Target, a cobalamin synthesis CobW-like protein from Paraburkholderia silvatlantica: MTHTHDDDVMSFVYRNTTPLDQEKLDAFFGTIVSIYGASMLRYKGVLNIAGLDRRLVFHGVHMIFGADFGKAWSPNDIRETRIVFIGKQLPADIIKAGLDGCA

Starting nanobody (VHH): QVQLVESGGGLVQAGGSLRLSCAASGRISSLGFVGWFRQAPGKERDIVAAIFGFIGLTYYADSVKGRFTISRDNAKNTVYLQMNSLKPEDTAVYYCNAVDRSSGSGPGRSSWGQGTQVTVSS

Predicted starting complex, target first:
Amino acid sequence: MTHTHDDDVMSFVYRNTTPLDQEKLDAFFGTIVSIYGASMLRYKGVLNIAGLDRRLVFHGVHMIFGADFGKAWSPNDIRETRIVFIGKQLPADIIKAGLDGCA
Amino acid sequence: QVQLVESGGGLVQAGGSLRLSCAASGRISSLGFVGWFRQAPGKERDIVAAIFGFIGLTYYADSVKGRFTISRDNAKNTVYLQMNSLKPEDTAVYYCNAVDRSSGSGPGRSSWGQGTQVTVSS
């Protein structure tokens, strides 16, 4: 059977060792979900938040997302934000640029 | 909810210029996001340029960098898209979008204009 629909699911990983500003991140992600949430099947990751000595565990499906405190950063950890995005025709360049803008 | 009305589209020869305007019913200075999107026939709506006000980012799609400039005039409650060096591939319906996050957290409220046609002839 031949599929003529665009059913391709893509994924990408965002990584950044620069701490992210929590208020900027909330504003950016709330904005992008308002525009693209229907296309975002799943996203999850760990956030390095400026001023927070713990990982912030970030997760979401479509328009619904949340965050919980995760494991504390150990003194020898390289603190890194790492978020996996999975969806259809995701605006990867915008998401990466916006997340960088939250640093 | 902010209401948006686009204008300034039309037919122009390749190499020409147009300035699109997007009039807003509310204060655009309080909006965290204003942007221009475009949709060519049979294609998905794609971002062209945007101002992410809360994070201090002005974004341009690679295909328009150096040719298009987004701006806003808070006194006139208007967002502009200056389009220079137009190419036939810029032909599309252009939509203005704003996201209001005045409530502070969670998803914002997205508003779209009706669109304005830009046709670039070779």
């Amino acid at each position: 059977m031949t599929h003529t629909h665009d059913d391709d699911v893509m994924s990408f990983v965002y990584r950044n060792t620069t701490p992210l500003d929590q208020e900027k991140l909330d504003a950016f992600f709330g904005t992008i979900v308002s525009i693209y949430g229907a296309s975002m099947l799943r996203y999850k990751g760990v956030l390095n938040i400026a001023g927070l000595d713990r990982r912030l565990v970030f997760h979401g499906v479509h328009m619904i997302f949340g965050a919980d405190f995760g494991k504390a950063w150990s003194p020898n950890d390289i603190r890194e934000t790492r978020i996996v995005f999975i969806g259809k025709q995701l605006p990867a360049d915008i998401i990466k640029a916006g997340l960088d803008g939250c640093a | 909810q902010v209401q948006l009305v686009e204008s300034g589209g039309g037919l122009v020869q390749a190499g020409g210029s147009l300035r699109l305007s997007c009039a807003a019913s509310g204060r655009i200075s309080s909006l965290g996001f204003v942007g221009w999107f475009r949709q060519a026939p049979g294609k998905e709506r794609d971002i062209v340029a945007a101002i992410f006000g809360f994070i201090g980012l002005t974004y341009y799609a690679d295909s328009v960098k150096g040719r298009f400039t987004i701006s806003r005039d808070n006194a006139k409650n208007t967002v502009y898209l200056q389009m220079n060096s137009l190419k036939p591939e810029d032909t599309a319906v252009y939509y203005c979008n704003a996201v209001d996050r005045s409530s502070g957290s969670g998803p914002g409220r997205s508003s779209w204009g009706q669109g304005t046609q830009v046709t670039v002839s070779s």

The site was a largely helical face of the target, formed by Glu23 to Tyr36 and Asp93 to Cys102, with Phe65 on a neighboring strand. The nanobody covered it with all three CDRs and part of its framework. Residues are numbered sequentially along each chain, without an antibody numbering scheme. All structures, and all judgments of whether binding rose, fell or held steady, were computed rather than measured. The starting nanobody served as the first running best.

## Design 1: position 103

The predicted effect of S103R on binding was strongly detrimental. Ser103, in CDR3, had made no steady contact with the target, yet with arginine there the complex could not be modelled with confidence. No lost contact explained this, although the long, charged side chain may have disturbed the loop.

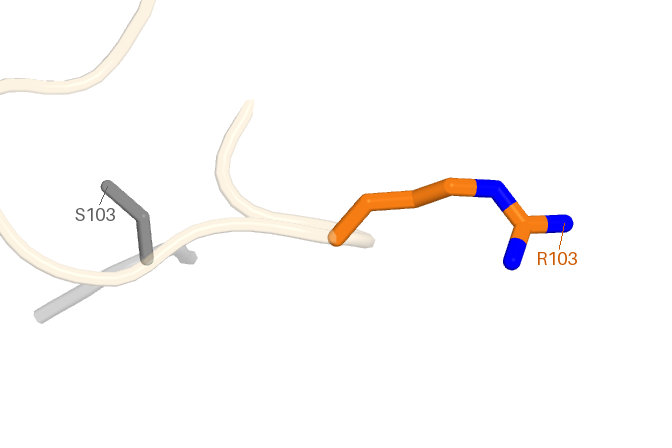
Position 103 in S103R, with the old side chain gray and the new one orange; target residues, blue in the close-ups, are too distant to appear here. Only one of the repeated predictions is pictured each time, with dashes for its possible hydrogen bonds; the text counts only contacts that most of the models share.

## Design 2: positions 54 and 105

According to the structural model, F54Y with S105L decreased binding. Tyr54 in CDR2 lay against target Ala27 as phenylalanine had, and Leu105 in CDR3, like serine, only grazed target Asp26. Meanwhile, binder Ile55 lost target Phe28 and binder Val99 lost target Ser34, so packing was apparently given up with nothing in return.

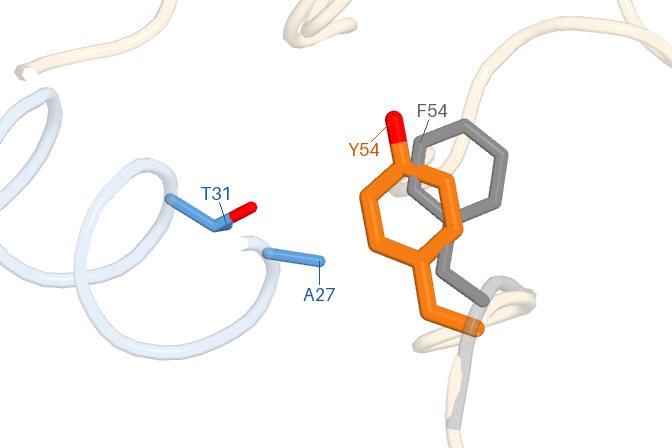
F54Y with target Ala27 and Thr31.

## Design 3: positions 33 and 54

F33W and F54L were evaluated together, and the prediction was strongly unfavorable. Phe33 in CDR1 had rested on target Thr31 and Ile35, and Phe54 on target Ala27; the variant had no reliable binding geometry. Tryptophan may have been too bulky, but either edit could have been responsible.

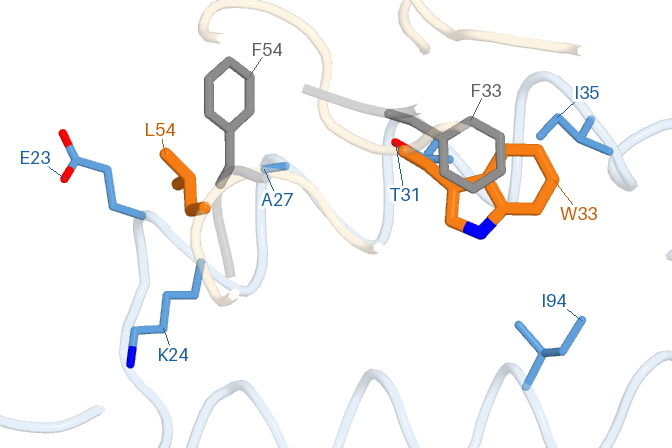
F33W and F54L with target residues including Ala27, Thr31 and Ile35.

## Design 4: positions 33, 57, 105 and 106

The computed effect of F33Y, L57F, S105N and G106N was severely detrimental. Leu57 in CDR2 had contacted target Ala97, while Ser105 and Gly106 had only skimmed the surface. No dependable complex emerged, and the loss could not be assigned to any one edit.

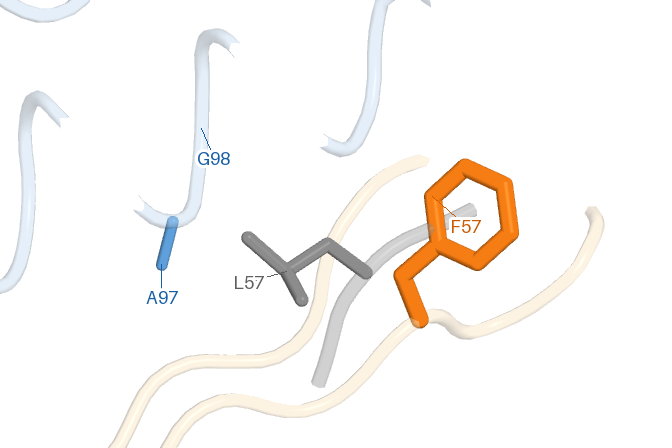
L57F with target Ala97 and Gly98.

## Design 5: positions 32, 57, 101 and 105

In the model, G32A, L57Y, R101Y and S105L together increased binding. Ala32 in CDR1 brushed target Ala27 and Thr31, where glycine had made no steady contact. Tyr57 extended its packing from target Ala97 to Gly98, whose lack of a side chain can let a ring lie close to a helix. Leu105 now reached target Phe65, Gly66 and Ala67.

In CDR3, Tyr101 lay against target Asp26 and Ala27, giving up arginine's salt bridge to Asp26 and contact with Gly30. Binder Val99's packing and Gly108's backbone hydrogen bond, both with target Ser34, also disappeared. Broader nonpolar contact plausibly outweighed these losses, though no edit was isolated. All four were carried forward in the new running best.

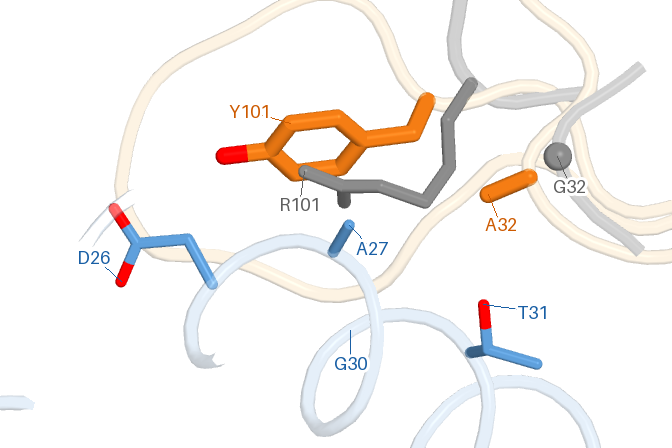
R101Y and G32A with target Asp26, Ala27, Gly30 and Thr31.

## Design 6: position 106

G106N was assessed alone, and the computed verdict was strongly unfavorable. Gly106 had lightly touched target Gly30 and Phe65, whereas asparagine left the placement of the nanobody uncertain. Such faint contacts did not explain so large a loss.

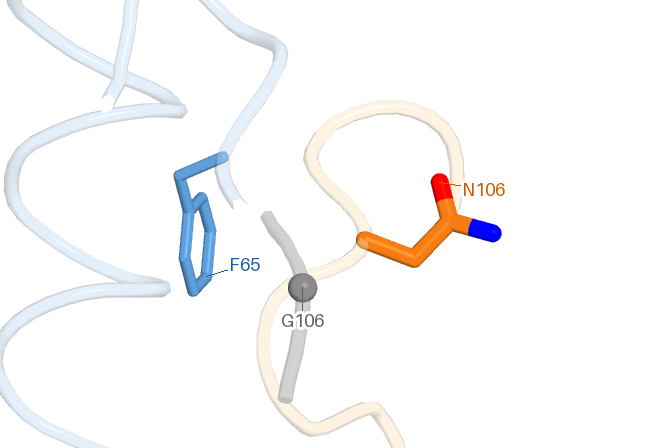
G106N with target Phe65.

## Design 7: positions 52 and 105

The predicted effect of F52Y with L105V was highly detrimental. Phe52 in CDR2 had nestled against target Phe28, Thr31 and Ile94, and Leu105 against the strand around Phe65. No credible complex remained. A hydroxyl may have been costly in that mostly nonpolar patch, or valine too short to reach the strand.

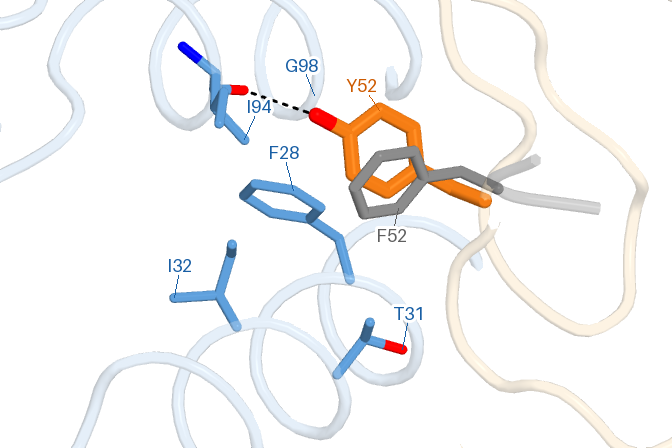
F52Y with target residues including Phe28, Thr31 and Ile94.

## Design 8: positions 57 and 107

According to the model, Y57Q with P107L sharply decreased binding. Tyr57 had covered target Ala97 and Gly98, and Pro107 in CDR3 had met target Ser34 and Phe65. The variant could not be positioned reliably, perhaps because it lost both a flat packing surface and proline's restraint on the loop.

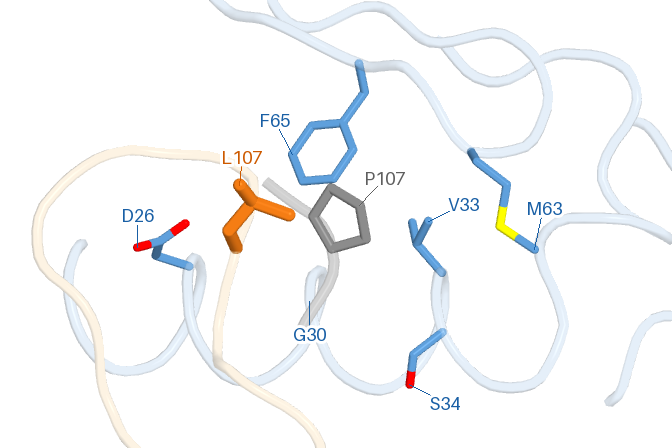
P107L with target residues including Val33, Ser34 and Phe65.

## Design 9: positions 33, 99, 106 and 107

F33G, V99T, G106N and P107S were evaluated jointly, and the prediction was very unfavorable, with no trustworthy complex. Phe33 and the CDR3 residue Val99 had shared target Thr31 and Ile35, so deleting the ring and making the valine polar probably weakened that cluster. However, G106N had already caused a large loss alone.

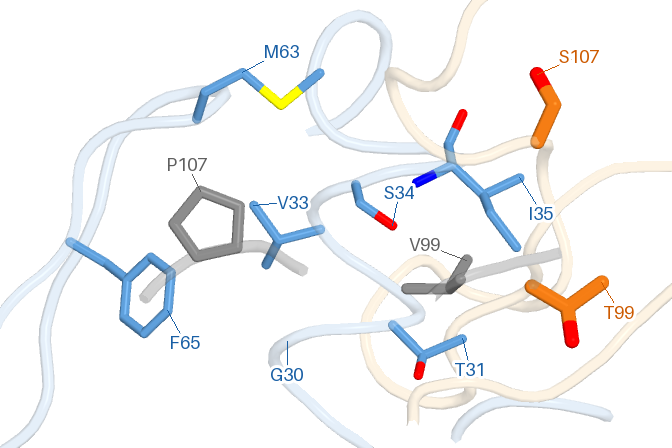
P107S and V99T with target residues including Thr31, Ser34, Ile35 and Phe65.

## Design 10: positions 54 and 59

The modelled effect of F54W with Y59R was strongly detrimental. Phe54 had contacted target Ala27, and Tyr59 in CDR2 had leaned on target Ile94. No convincing arrangement survived. Placing a charge beside isoleucine was one possible cause, and the larger ring at 54 another.

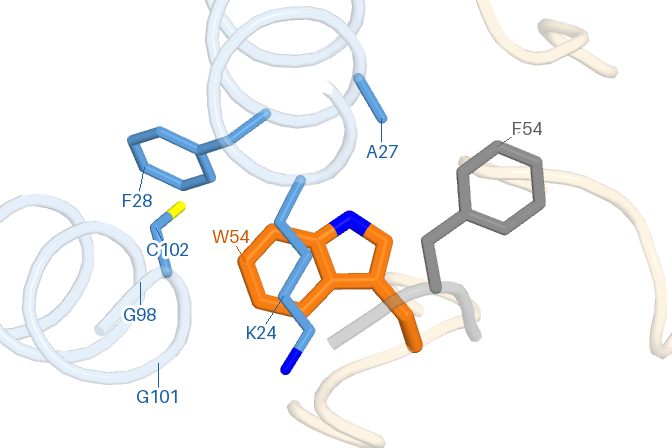
F54W with target residues including Lys24, Ala27 and Phe28.

## Design 11: positions 53 and 54

The structural model indicated that G53I with F54Y increased binding. Ile53, like the glycine before it, made no steady target contact, and Tyr54 kept the contact with target Ala27. The neighboring binder Phe52, however, gained target Ile32, suggesting a subtle reshaping of CDR2. Neither edit could be credited alone, and both entered the running best.

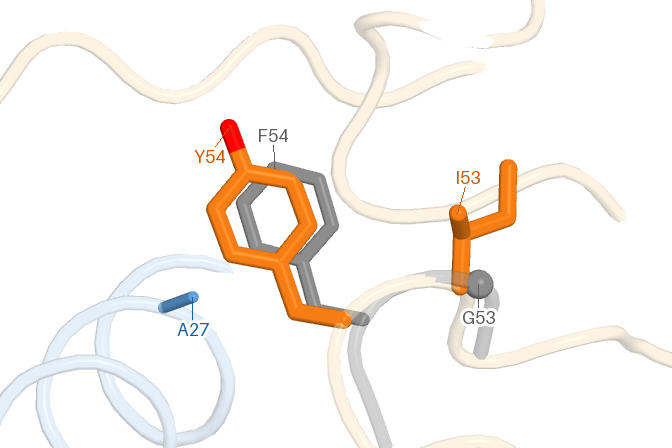
F54Y and G53I with target Ala27.

## Design 12: position 55

I55Y was evaluated alone, and the computed call was strongly unfavorable. Tyrosine retained isoleucine's contacts with target Lys24, Gly98 and Gly101, added Phe28, and hydrogen-bonded to the Gly98 backbone. Binder Tyr54 and Tyr59 gained hydrogen bonds to target Glu23 and Asp93, respectively, while Phe52 lost target Ile32. These mostly richer contacts did not explain the result, a reminder that more contact need not mean a better design.

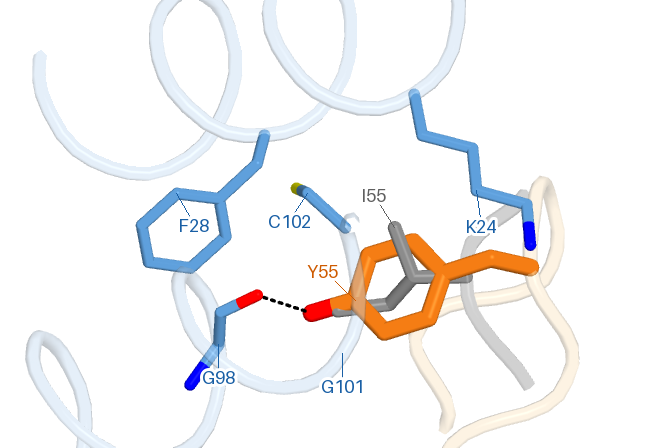
I55Y with target Lys24, Phe28, Gly98, Gly101 and Cys102.

## Design 13: positions 33 and 99

The predicted effect of F33S with V99L was severely detrimental. Both original side chains had pressed on target Thr31 and Ile35, and the variant had no well-defined binding mode. A slightly larger residue at 99 presumably could not replace the lost aromatic ring.

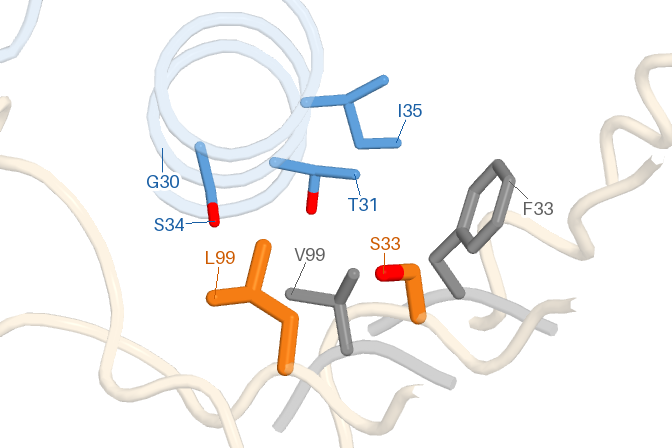
V99L and F33S with target Gly30, Thr31, Ser34 and Ile35.

## Design 14: positions 101 and 102

According to the model, Y101R with S102D left binding essentially unaffected. Tyrosine's packing on target Asp26 and Ala27 gave way to glancing contacts with Glu23 and Ala27, and the original salt bridge did not return. Asp102, like serine, made no steady contact. Binder Gly108 regained its hydrogen bond to target Ser34, perhaps compensating. The edits were not kept.

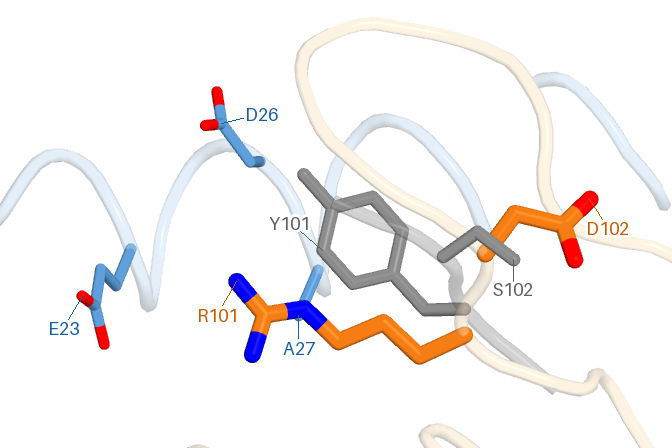
Y101R and S102D with target Glu23, Asp26 and Ala27.

## Design 15: positions 54 and 107

Y54W and P107V were assessed together, and the prediction was unfavorable. Trp54 still contacted only target Ala27. Val107 added target Val33 and Phe65 to proline's contact with Ser34, and binder Tyr101 gained target Gly30. However, binder Leu105 lost target Phe65, Gly66 and Ala67, which may have cost more than was gained.

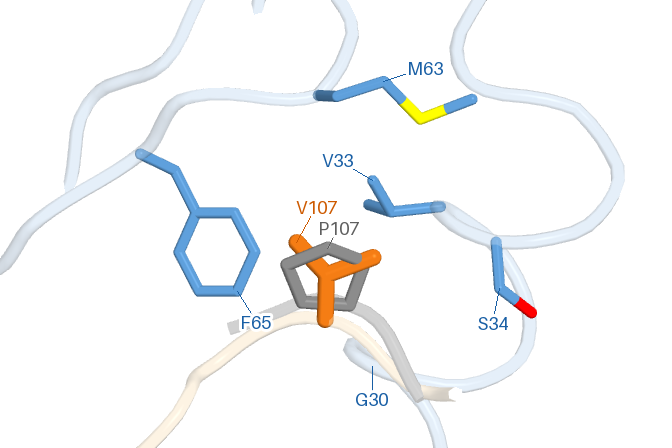
P107V with target residues including Val33, Ser34 and Phe65.

## Design 16: positions 99 and 107

The computed effect of V99L with P107R was detrimental, and the nanobody docked differently. Leu99 kept target Ile35 but exchanged Thr31 for Tyr36 and Ile94, while Arg107 only brushed target Ser34, on which proline had rested. The original residues may therefore have helped set the binding orientation.

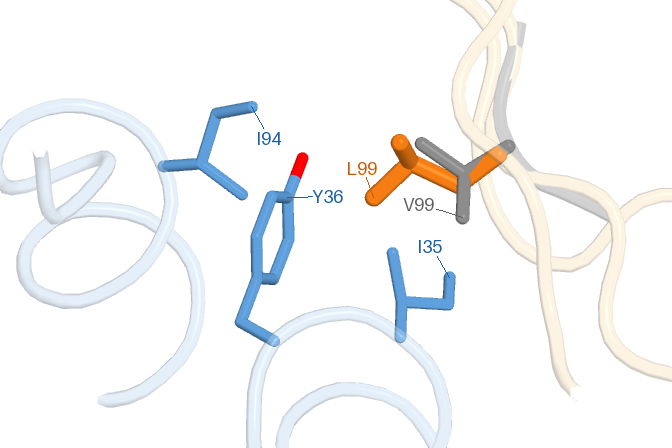
V99L with target Ile35, Tyr36 and Ile94.

## Design 17: positions 52, 55, 105 and 107

In the structural model, F52Y, I55L, L105E and P107D greatly decreased binding, leaving no confidently placed complex. All four positions had packed against the target. Two new carboxylates near target Phe65 and the acidic Asp26 were plausibly unwelcome, though the CDR2 edits may also have contributed.

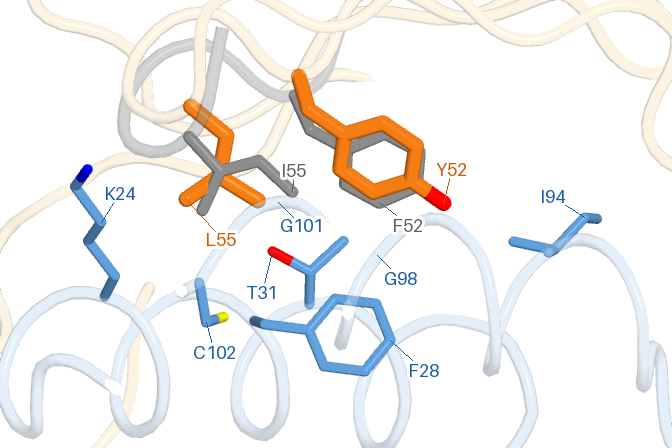
I55L and F52Y with target residues including Lys24, Phe28, Ile94 and Gly98.

## Design 18: position 106

G106R was evaluated alone, and the prediction was favorable. Like glycine, arginine only skimmed target Gly30 and Phe65. Elsewhere, binder Ala32, Ile55 and Tyr101 gained packing on target Ala27, Cys102 and Glu23, respectively, while Leu105 lost target Gly66 and Ala67. The benefit therefore seemed indirect, and it showed that the loss with asparagine did not reflect a need for glycine. The edit was kept.

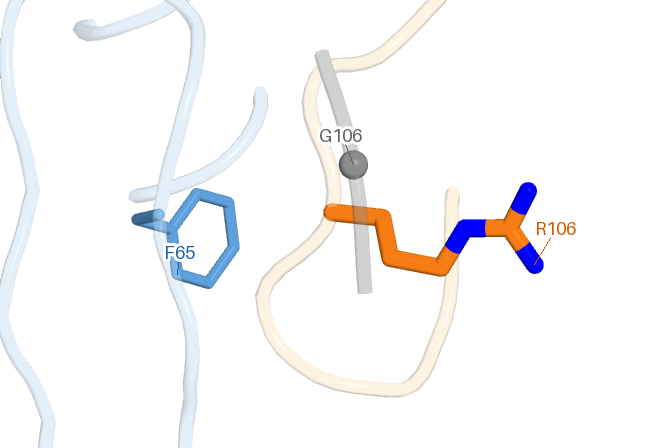
G106R with target Phe65.

## The resulting complex

Design 18 was the best overall, with the sequence: QVQLVESGGGLVQAGGSLRLSCAASGRISSLAFVGWFRQAPGKERDIVAAIFIYIGYTYYADSVKGRFTISRDNAKNTVYLQMNSLKPEDTAVYYCNAVDYSSGLRPGRSSWGQGTQVTVSS

It carried G32A, G53I, F54Y, L57Y, R101Y, S105L and G106R. Its interface was modelled with confidence, and its predicted binding was far better than that of the starting nanobody.

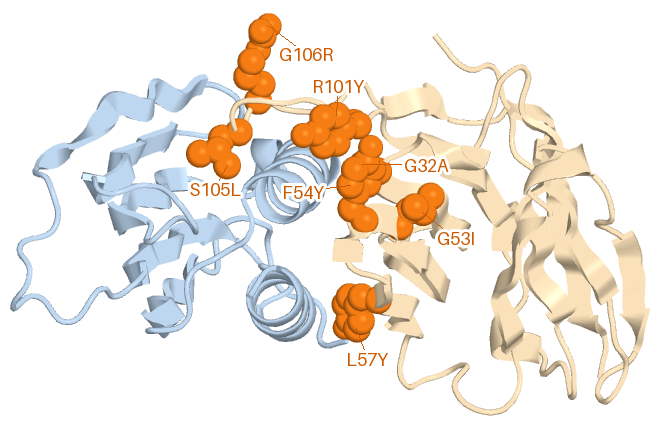
The whole final complex, with the target pale blue, the binder pale orange and the side chains that differ from the start as orange spheres.

## What the target wants from a binder

The predictions favored a largely nonpolar cover for the target helices. Binder Phe33 and Val99 held target Thr31 and Ile35, Phe52 met target Phe28, Thr31 and Ile94, and Ile55 fitted between target Lys24 and Cys102. Framework Phe37 and Ile47 supported this core. Around it, tyrosines at 54, 57, 59 and 101 supplied flat packing surfaces, although arginine was tolerated at 101 alongside Asp102.

In CDR3, the predictions favored nonpolar Leu105 and Pro107 beside target Phe65, with arginine at 106. The polar anchors came from the binder backbone, with Gly104 and Leu105 hydrogen-bonding to target Asp26, and Gly108 to target Gly30 and Ser34.

The clearest edits to avoid were S103R, G106N and I55Y, each predicted to be very harmful alone. Every replacement of binder Phe33, Phe52, Val99 or Pro107 also fared poorly, but always alongside other edits, so the case for preserving those residues was less direct.